Interviewer: The target is the acetolactate synthase small subunit from Agathobaculum: MVLEQIMKQLAKLEEVMHVVHLEEDSSCCSELVFVKLHTPDGGVRSDIRQLCDLYGARVVDTQESEIIIELSEVPSRIDAFLDVISNFKILEMSRSGVTAIEK

The starting nanobody, numbered sequentially along its chain, is: EVQLVESGGGLVQPGGSLRLSCTASGMLSGILDMGWYRQAPGNQRELAATITKGGTIYYADSVKGRFTISRDKNTVYLQMNSLKPEDTAVYYCHLSQLIGGGGVKHYWGQGTQVTVSS

Backbone model:
């Protein structure tokens, strides 16, 4: 009885470790971020639009002196994007966290 | 938490100069920008000048060429030259900080009065 329970627990642990490894190798993941940026003039707005094109981000709202952009990418590319965008004045940000699915 | 301590306001004649300073202390990781906003009587608070993490400087059009912002570590300075009556306002030190979970938190000083009058 006790030995049987131990053997079942060991089998579950091996199965979980194997499944976790496969999921890492065979998973697609994505994260969504919205960033609100200060745009004091058309030059800044133009620079932000060019950066968005480079990273595949899109403009989702424009106001007199603000712009909201959206990027959906893997977390590492989100992090790279945010590092570059920090050259602009970031007013607000909302970041979803990672969503993943098996391939 | 971040604390902001500001100084340097006062009364000055048109054409005069003032220098504001603001020092941040506390949990300072993740700073996105530091600078000043101002609020004149009857108006909304507006950005006057700020420095981003990357060193990019923004000025309001109304102060370009007359105000100079600079930063030394956790202290930001605003040199205000050629002051005009229109510059009369309460000047608030401002800091924005990236926080856990991907949001931005904004901190404000108590404000310092700048009055430009003969």
């Amino acid at each position: 009885m006790v030995l049987e329970q131990i053997m079942k627990q060991l089998a579950k642990l091996e199965e979980v470790m194997h499944v976790v490894h496969l999921e890492e190798d065979s998973s697609c993941c994505s994260e969504l971020v919205f960033v609100k940026l200060h745009t004091p003039d058309g030059g800044v707005r133009s620079d932000i639009r060019q950066l968005c094109d480079l990273y595949g981000a899109r403009v989702v709202d424009t106001q007199e002196s603000e712009i909201i952009i959206e990027l959906s990418e893997v977390p590492s590319r989100i992090d790279a994007f945010l590092d570059v965008i920090s050259n602009f004045k970031i007013l607000e940000m909302s970041r979803s966290g990672v969503t993943a699915i098996e391939k | 938490e971040v604390q902001l301590v500001e100084s340097g306001g006062g009364l000055v004649q048109p054409g005069g100069s003032l220098r504001l300073s603001c020092t941040a202390s506390g949990m300072l990781s993740g700073i996105l920008d530091m600078g000043w906003y101002r609020q004149a009587p009857g108006n909304q608070r507006e950005l006057a000048a700020t420095i981003t993490k990357g060193g990019t400087i923004y000025y309001a059009d109304s102060v370009k060429g007359r105000f100079t912002i600079s930063r030394d570590k956790n202290t930001v300075y605003l040199q205000m030259n050629s002051l005009k009556p229109e510059d009369t306002a309460v000047y608030y030190c401002h800091l924005s900080q990236l926080i856990g979970g991907g949001g931005v938190k904004h901190y404000w000083g108590q404000g310092t009065q700048v009055t430009v009058s003969s």

Designer: Every structure here, and every verdict on whether binding rises, falls or holds, is computed rather than measured.

Interviewer: The binder's Y58, in CDR2, rests against the target's P40, F88 and K89. Say what Y58W does to the interaction.

Designer: It is predicted to loosen it, and no reliable pose emerges. The larger indole may not fit where the tyrosine lies.

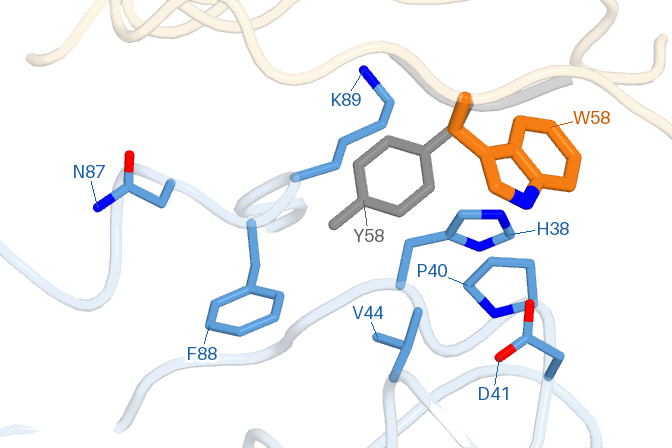
Y58W near target residues H38, P40, F88 and K89, with the old side chain gray, the new one orange and the target's residues blue. Throughout, dashed lines are the polar contacts of just the one model drawn; some don't hold up in repeat predictions, and the text doesn't count them.

Interviewer: In CDR1, L32 touches the target's I90. In CDR3, G103 grazes target M93, and H106 contacts target L91, hydrogen-bonding to its backbone. Can L32W, G103Y and H106K together be regarded as beneficial?

Designer: No, they are predicted to be very detrimental, leaving the placement uncertain. Two new rings could crowd the interface, but no single replacement can be blamed.

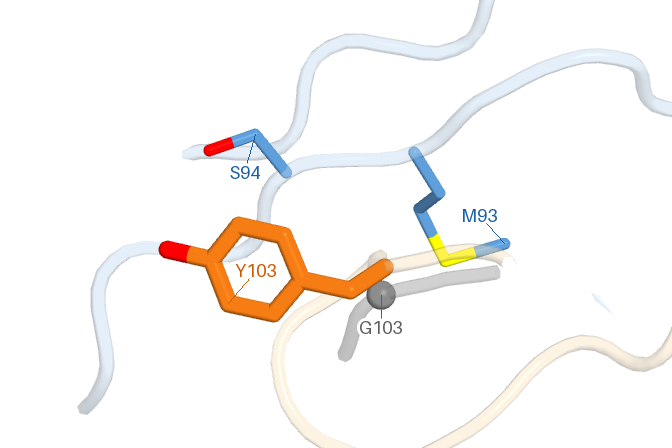
G103Y beside target M93 and S94, with the variant laid onto the parent's pose.

Interviewer: The binder's D33, in CDR1, forms a salt bridge with the target's K89. Tighter or looser after D33N?

Designer: Far looser in the prediction, with no dependable pose. Asparagine keeps roughly the same shape but drops the charge, which suggests that the salt bridge matters.

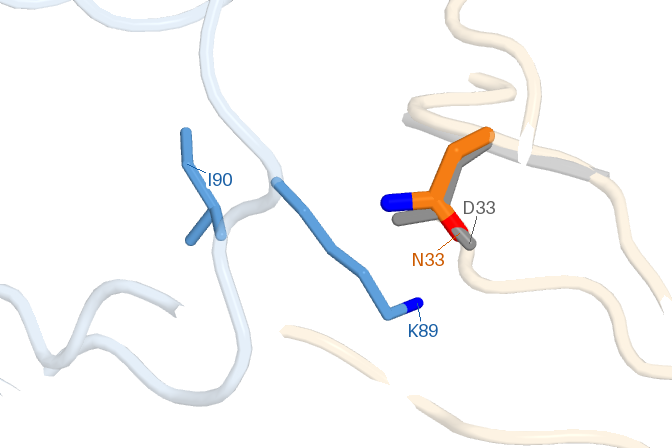
D33N beside target K89 and I90, overlaid on the parent's pose.

Interviewer: D33E keeps the charge facing target K89, and comes with G103Y at the glycine skimming target M93. Does this variant hold on more tightly?

Designer: Seemingly not; its predicted grip loosens greatly and no pose is trustworthy. Glutamate may be too long, or the tyrosine may be responsible.

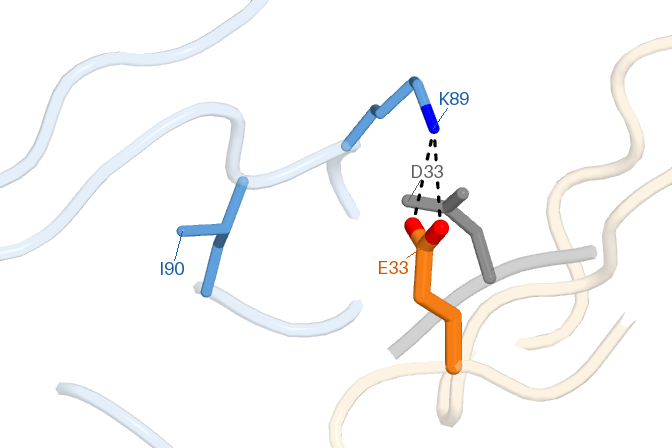
D33E beside target K89 and I90.

Interviewer: T56, in CDR2, hydrogen-bonds to the backbone of target N87. What does T56Y do to the interaction?

Designer: It tightens the modelled interaction, so this variant becomes the parent sequence. The ring gives up that bond and reaches V44 on a target helix. The binder's Y58 shifts from target K89 to H38, and its framework Y37 loses a hydrogen bond to K89. Covering the hydrophobic valine apparently outweighs the losses.

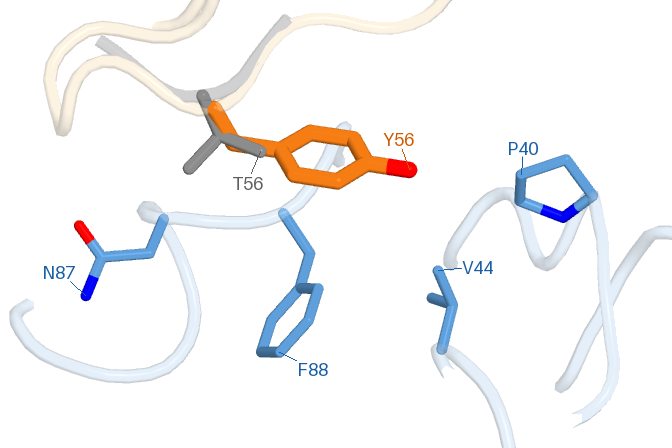
T56Y among target P40, V44, N87 and F88.

Interviewer: T52, in CDR2, bonds to the target's N87 backbone and nestles against N87, F88 and K89, while binder G103 brushes target M93. Is T52Y with G103I beneficial?

Designer: No, the pair is computed to be highly detrimental, and the binder finds no clear placement. Threonine's snug site may lack room for a ring, though the isoleucine could also interfere.

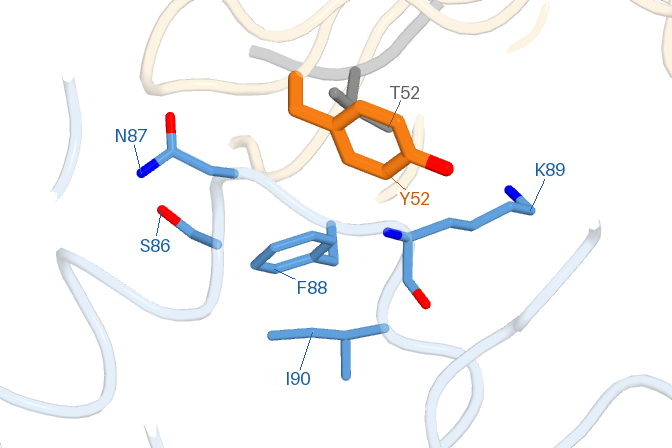
T52Y beside the target stretch from S86 to I90.

Interviewer: Binder G54 grazes target S86 and N87, Y56 lies on target V44, and G102 skims target M93 to R95. Tighter or looser after G54I, Y56F and G102S?

Designer: Much looser, by prediction, with the pose unresolved. Replacing glycines can restrict how loops bend, but that cannot be separated from losing the tyrosine hydroxyl.

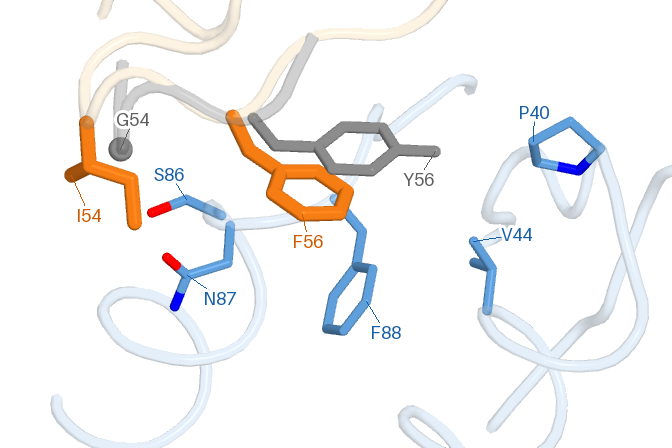
Y56F and G54I near target P40, V44, S86, N87 and F88.

Interviewer: G101, in CDR3, only just reaches the target's R95. Does the G101R variant hold on more tightly?

Designer: Seemingly not; its predicted grip stays similar, and the parent sequence stands. The arginine merely brushes target R95 and G97, with no salt bridge.

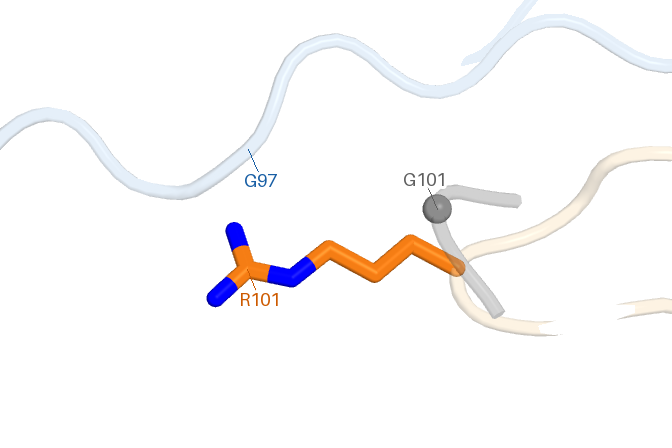
G101R near target G97.

Interviewer: G30, in CDR1, has no steady contact with the target. Say what G30K does.

Designer: Nothing notable; the computed interaction holds, and the replacement is not kept. The lysine finds no lasting partner, though binder H106 settles against target L91.

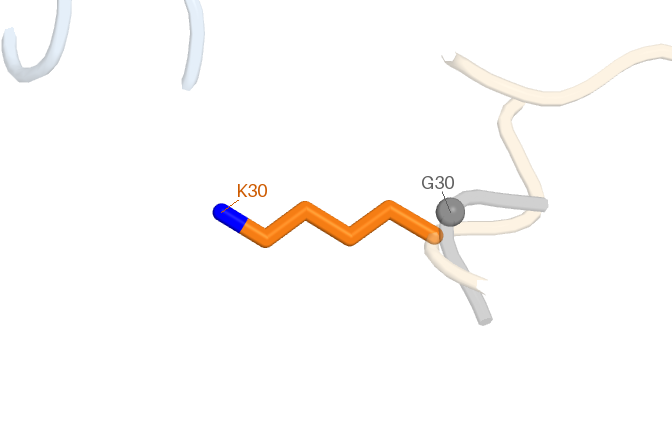
G30K, with no target residue close enough to be drawn.

Interviewer: Binder D33 pairs with target K89, and T52 bonds to the target's N87 backbone. Can D33Y with T52A be considered beneficial?

Designer: No, it is predicted to be severely detrimental, without a credible pose. Both polar links become impossible, a plausible cause, although their shares are unknown.

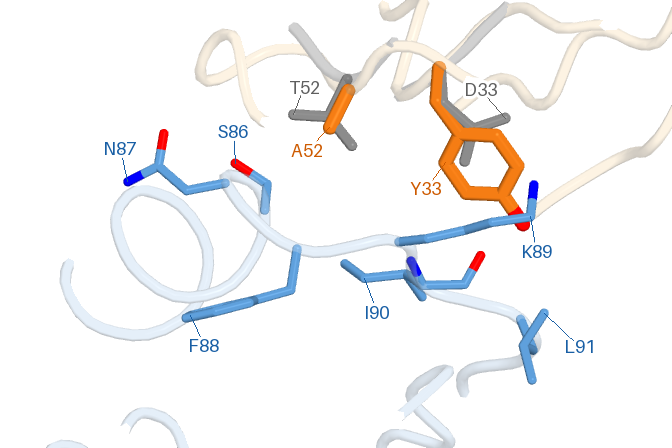
T52A and D33Y along target S86 to L91, superimposed on the parent's pose.

Interviewer: The binder's Y56 covers target V44, and its H106 bonds to the backbone of target L91. Tighter or looser with Y56I and H106K?

Designer: Far looser, as modelled. Lysine preserves the backbone bond, but isoleucine sits against target N87 and F88 instead of V44, and the binder's framework L47 leaves target K89. Shorter reach at position 56 may contribute, though it is not isolated.

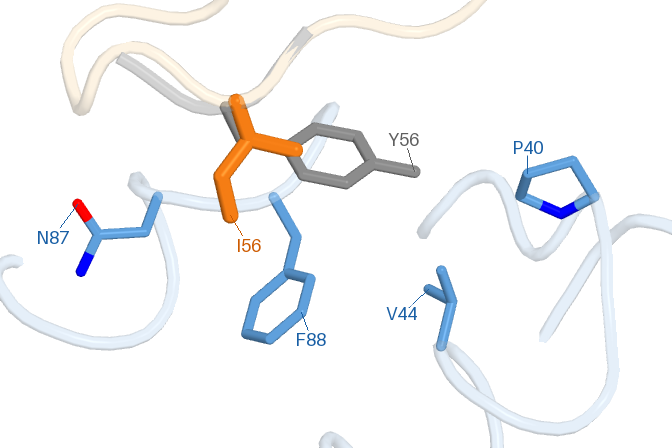
Y56I among target P40, V44, N87 and F88.

Interviewer: In CDR3, G101 and G102 lightly touch the target around R95, and V104 rests on target E92 and M93. Does the G101R, G102Y, V104L variant grip more tightly?

Designer: Seemingly yes, in the prediction, and it becomes the parent sequence. R101 forms a salt bridge with target D79, despite lying near the positive R95. Y102 hydrogen-bonds to target E31 and lies against R95 and G97, while L104 keeps valine's partners. Elsewhere, binder K53 bonds to target S86, while L32 eases off target I90 and T52 off K89. G101R alone changed little, so its new neighbors may help position it.

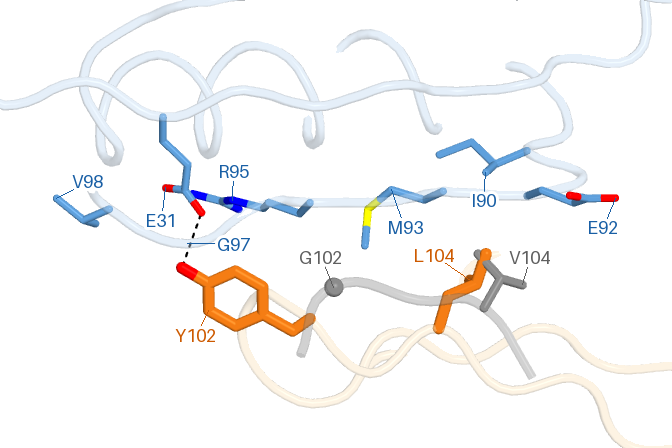
G102Y and V104L near target E31, E92, M93, R95 and G97.

Interviewer: Binder T52 still bonds to the target's N87 backbone, and Y58 lies against target H38 and P40. What do T52V and Y58S do to the interaction?

Designer: They are predicted to loosen it greatly. Valine occupies threonine's site but has no hydroxyl for the bond. Serine hydrogen-bonds to target H38 but no longer covers P40, and CDR3 loses some packing too. Either replacement could be costly.

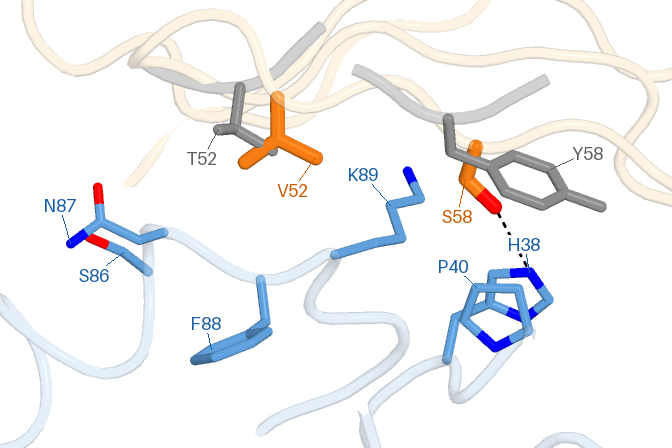
T52V and Y58S near target H38, P40, N87, F88 and K89.

Interviewer: G30 still lacks a steady target contact. Is G30K beneficial in this parent sequence?

Designer: No, it is computed to be inconsequential and is not retained. The lysine now forms a salt bridge with target D83, but an exposed ion pair may barely repay the cost of shedding water.

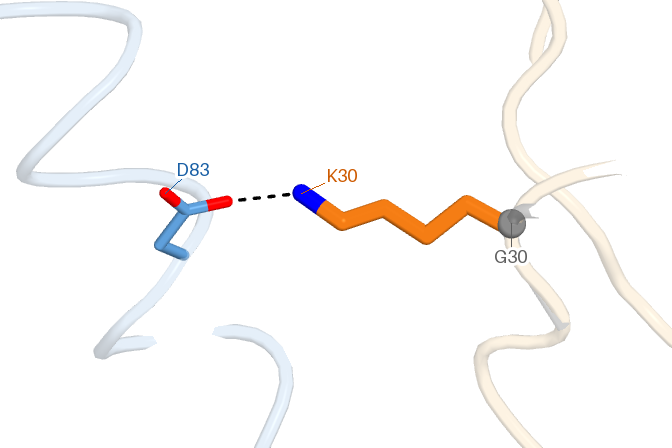
G30K beside target D83.

Interviewer: Binder Y56 touches target V44, L98 in CDR3 touches target M93, and Y102 bonds to target E31. Tighter or looser after Y56H, L98V and Y102H?

Designer: Much looser in the model, with no settled pose. All three side chains shrink, so lost packing is plausible, but the cause is unresolved.

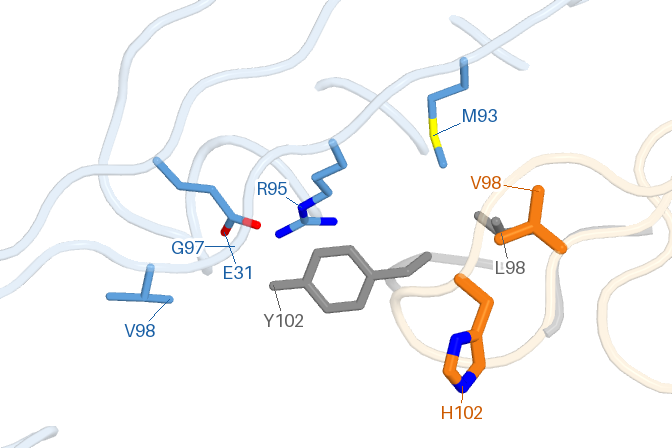
Y102H and L98V near target E31, M93, R95 and G97, placed on the parent's pose.

Interviewer: The binder's L104 sits on target E92 and M93. Does the L104I variant hold on more tightly?

Designer: Seemingly not; its predicted grip loosens. Isoleucine trades target E92 for I90. Binder R101 loses packing against target D79, while gaining a salt bridge to E31 and a backbone bond with R95. The change in shape may shift the loop unfavorably despite those additions.

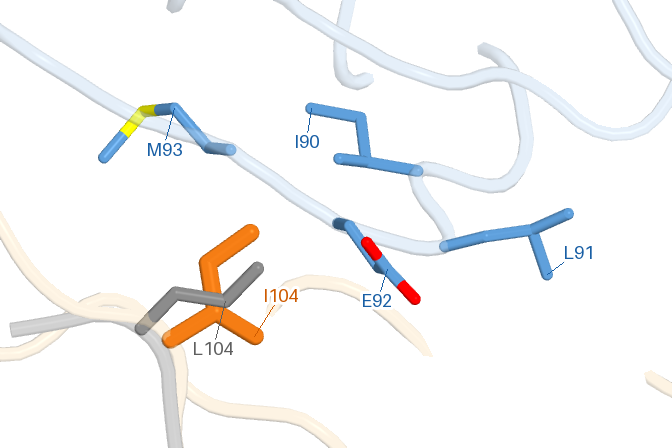
L104I beside target I90, L91, E92 and M93.

Interviewer: Binder L32 now just grazes target S86 and I90, and R101 pairs with target D79. Say what L32E with R101Y does.

Designer: It loosens the computed interaction sharply. E32 hydrogen-bonds to target S86, and Y101 lies against target E31, R95 and G97. However, the D79 salt bridge disappears, as do binder Y102's bond to E31 and K53's to S86. Those losses may explain it, though neither replacement is tested alone.

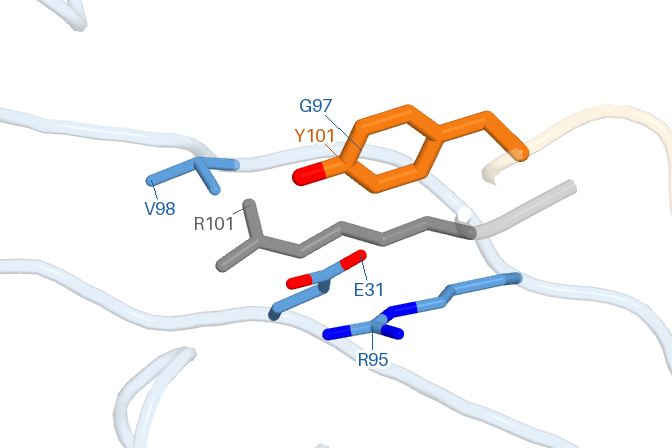
R101Y near target E31, R95, G97 and V98, with the old binder laid onto the new pose.

Interviewer: Neither G30 nor G103 steadily touches the target in this parent sequence. Can G30K with G103N be regarded as beneficial?

Designer: Yes, it is predicted to be beneficial, and both are kept. K30 pairs with target D83, N103 skims target M93, and binder R101 gains a backbone hydrogen bond with target R95. Since G30K alone made little difference, the asparagine or the combination seems responsible, perhaps by steadying CDR3. Its faint contact doesn't explain the gain.

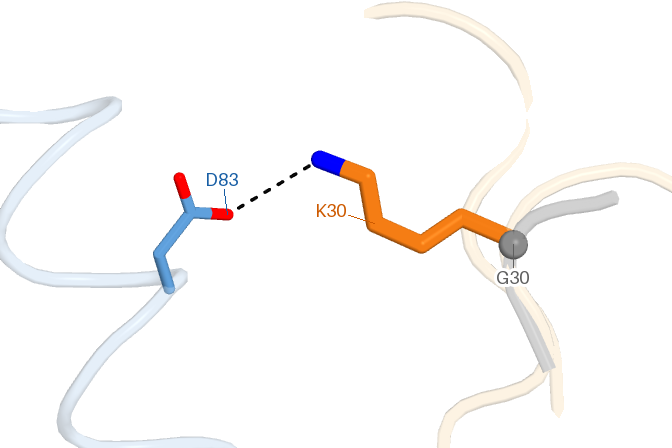
G30K next to target D83.

Interviewer: Which design comes out best overall?

Designer: That last variant, carrying G30K, T56Y, G101R, G102Y, G103N and V104L. It is predicted to bind far better than the start, with a confidently modelled interface.

Its sequence is: EVQLVESGGGLVQPGGSLRLSCTASGMLSKILDMGWYRQAPGNQRELAATITKGGYIYYADSVKGRFTISRDKNTVYLQMNSLKPEDTAVYYCHLSQLIGRYNLKHYWGQGTQVTVSS

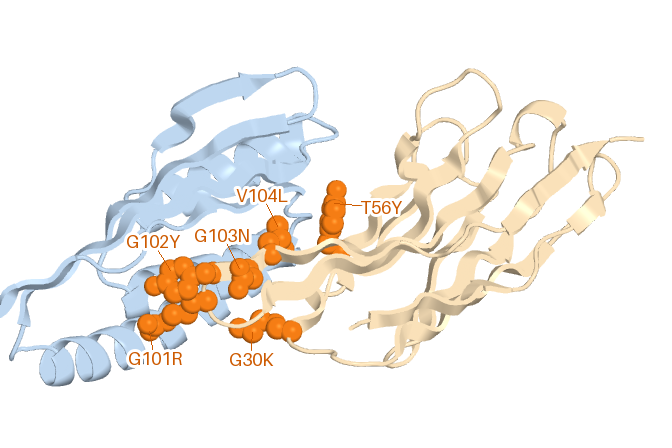
The whole final complex, with the target pale blue, the binder pale orange and side chains that differ from the start as orange spheres.

Interviewer: What does this target want from a binder?

Designer: The predictions favor aspartate at binder position 33 against target K89, and tyrosines at 56 and 58 covering target V44, H38 and P40. They also appear to favor threonine at 52, bonding to the target's N87 backbone, although it was only replaced alongside other changes.

In CDR3, they favor a combination: arginine at 101 for target D79, tyrosine at 102 for target E31 and R95, and leucine at 104 over target E92 and M93. Binder L98 and H106 keep their contacts with target M93 and the L91 backbone. Lysine at 30, facing target D83, helps only in company with asparagine at 103.

The clearest things to avoid are neutralizing binder position 33, tryptophan at 58 and isoleucine at 104. Variants with bulky residues at 103 also fare poorly, though always with other replacements present. An extra salt bridge alone does not ensure tighter predicted binding.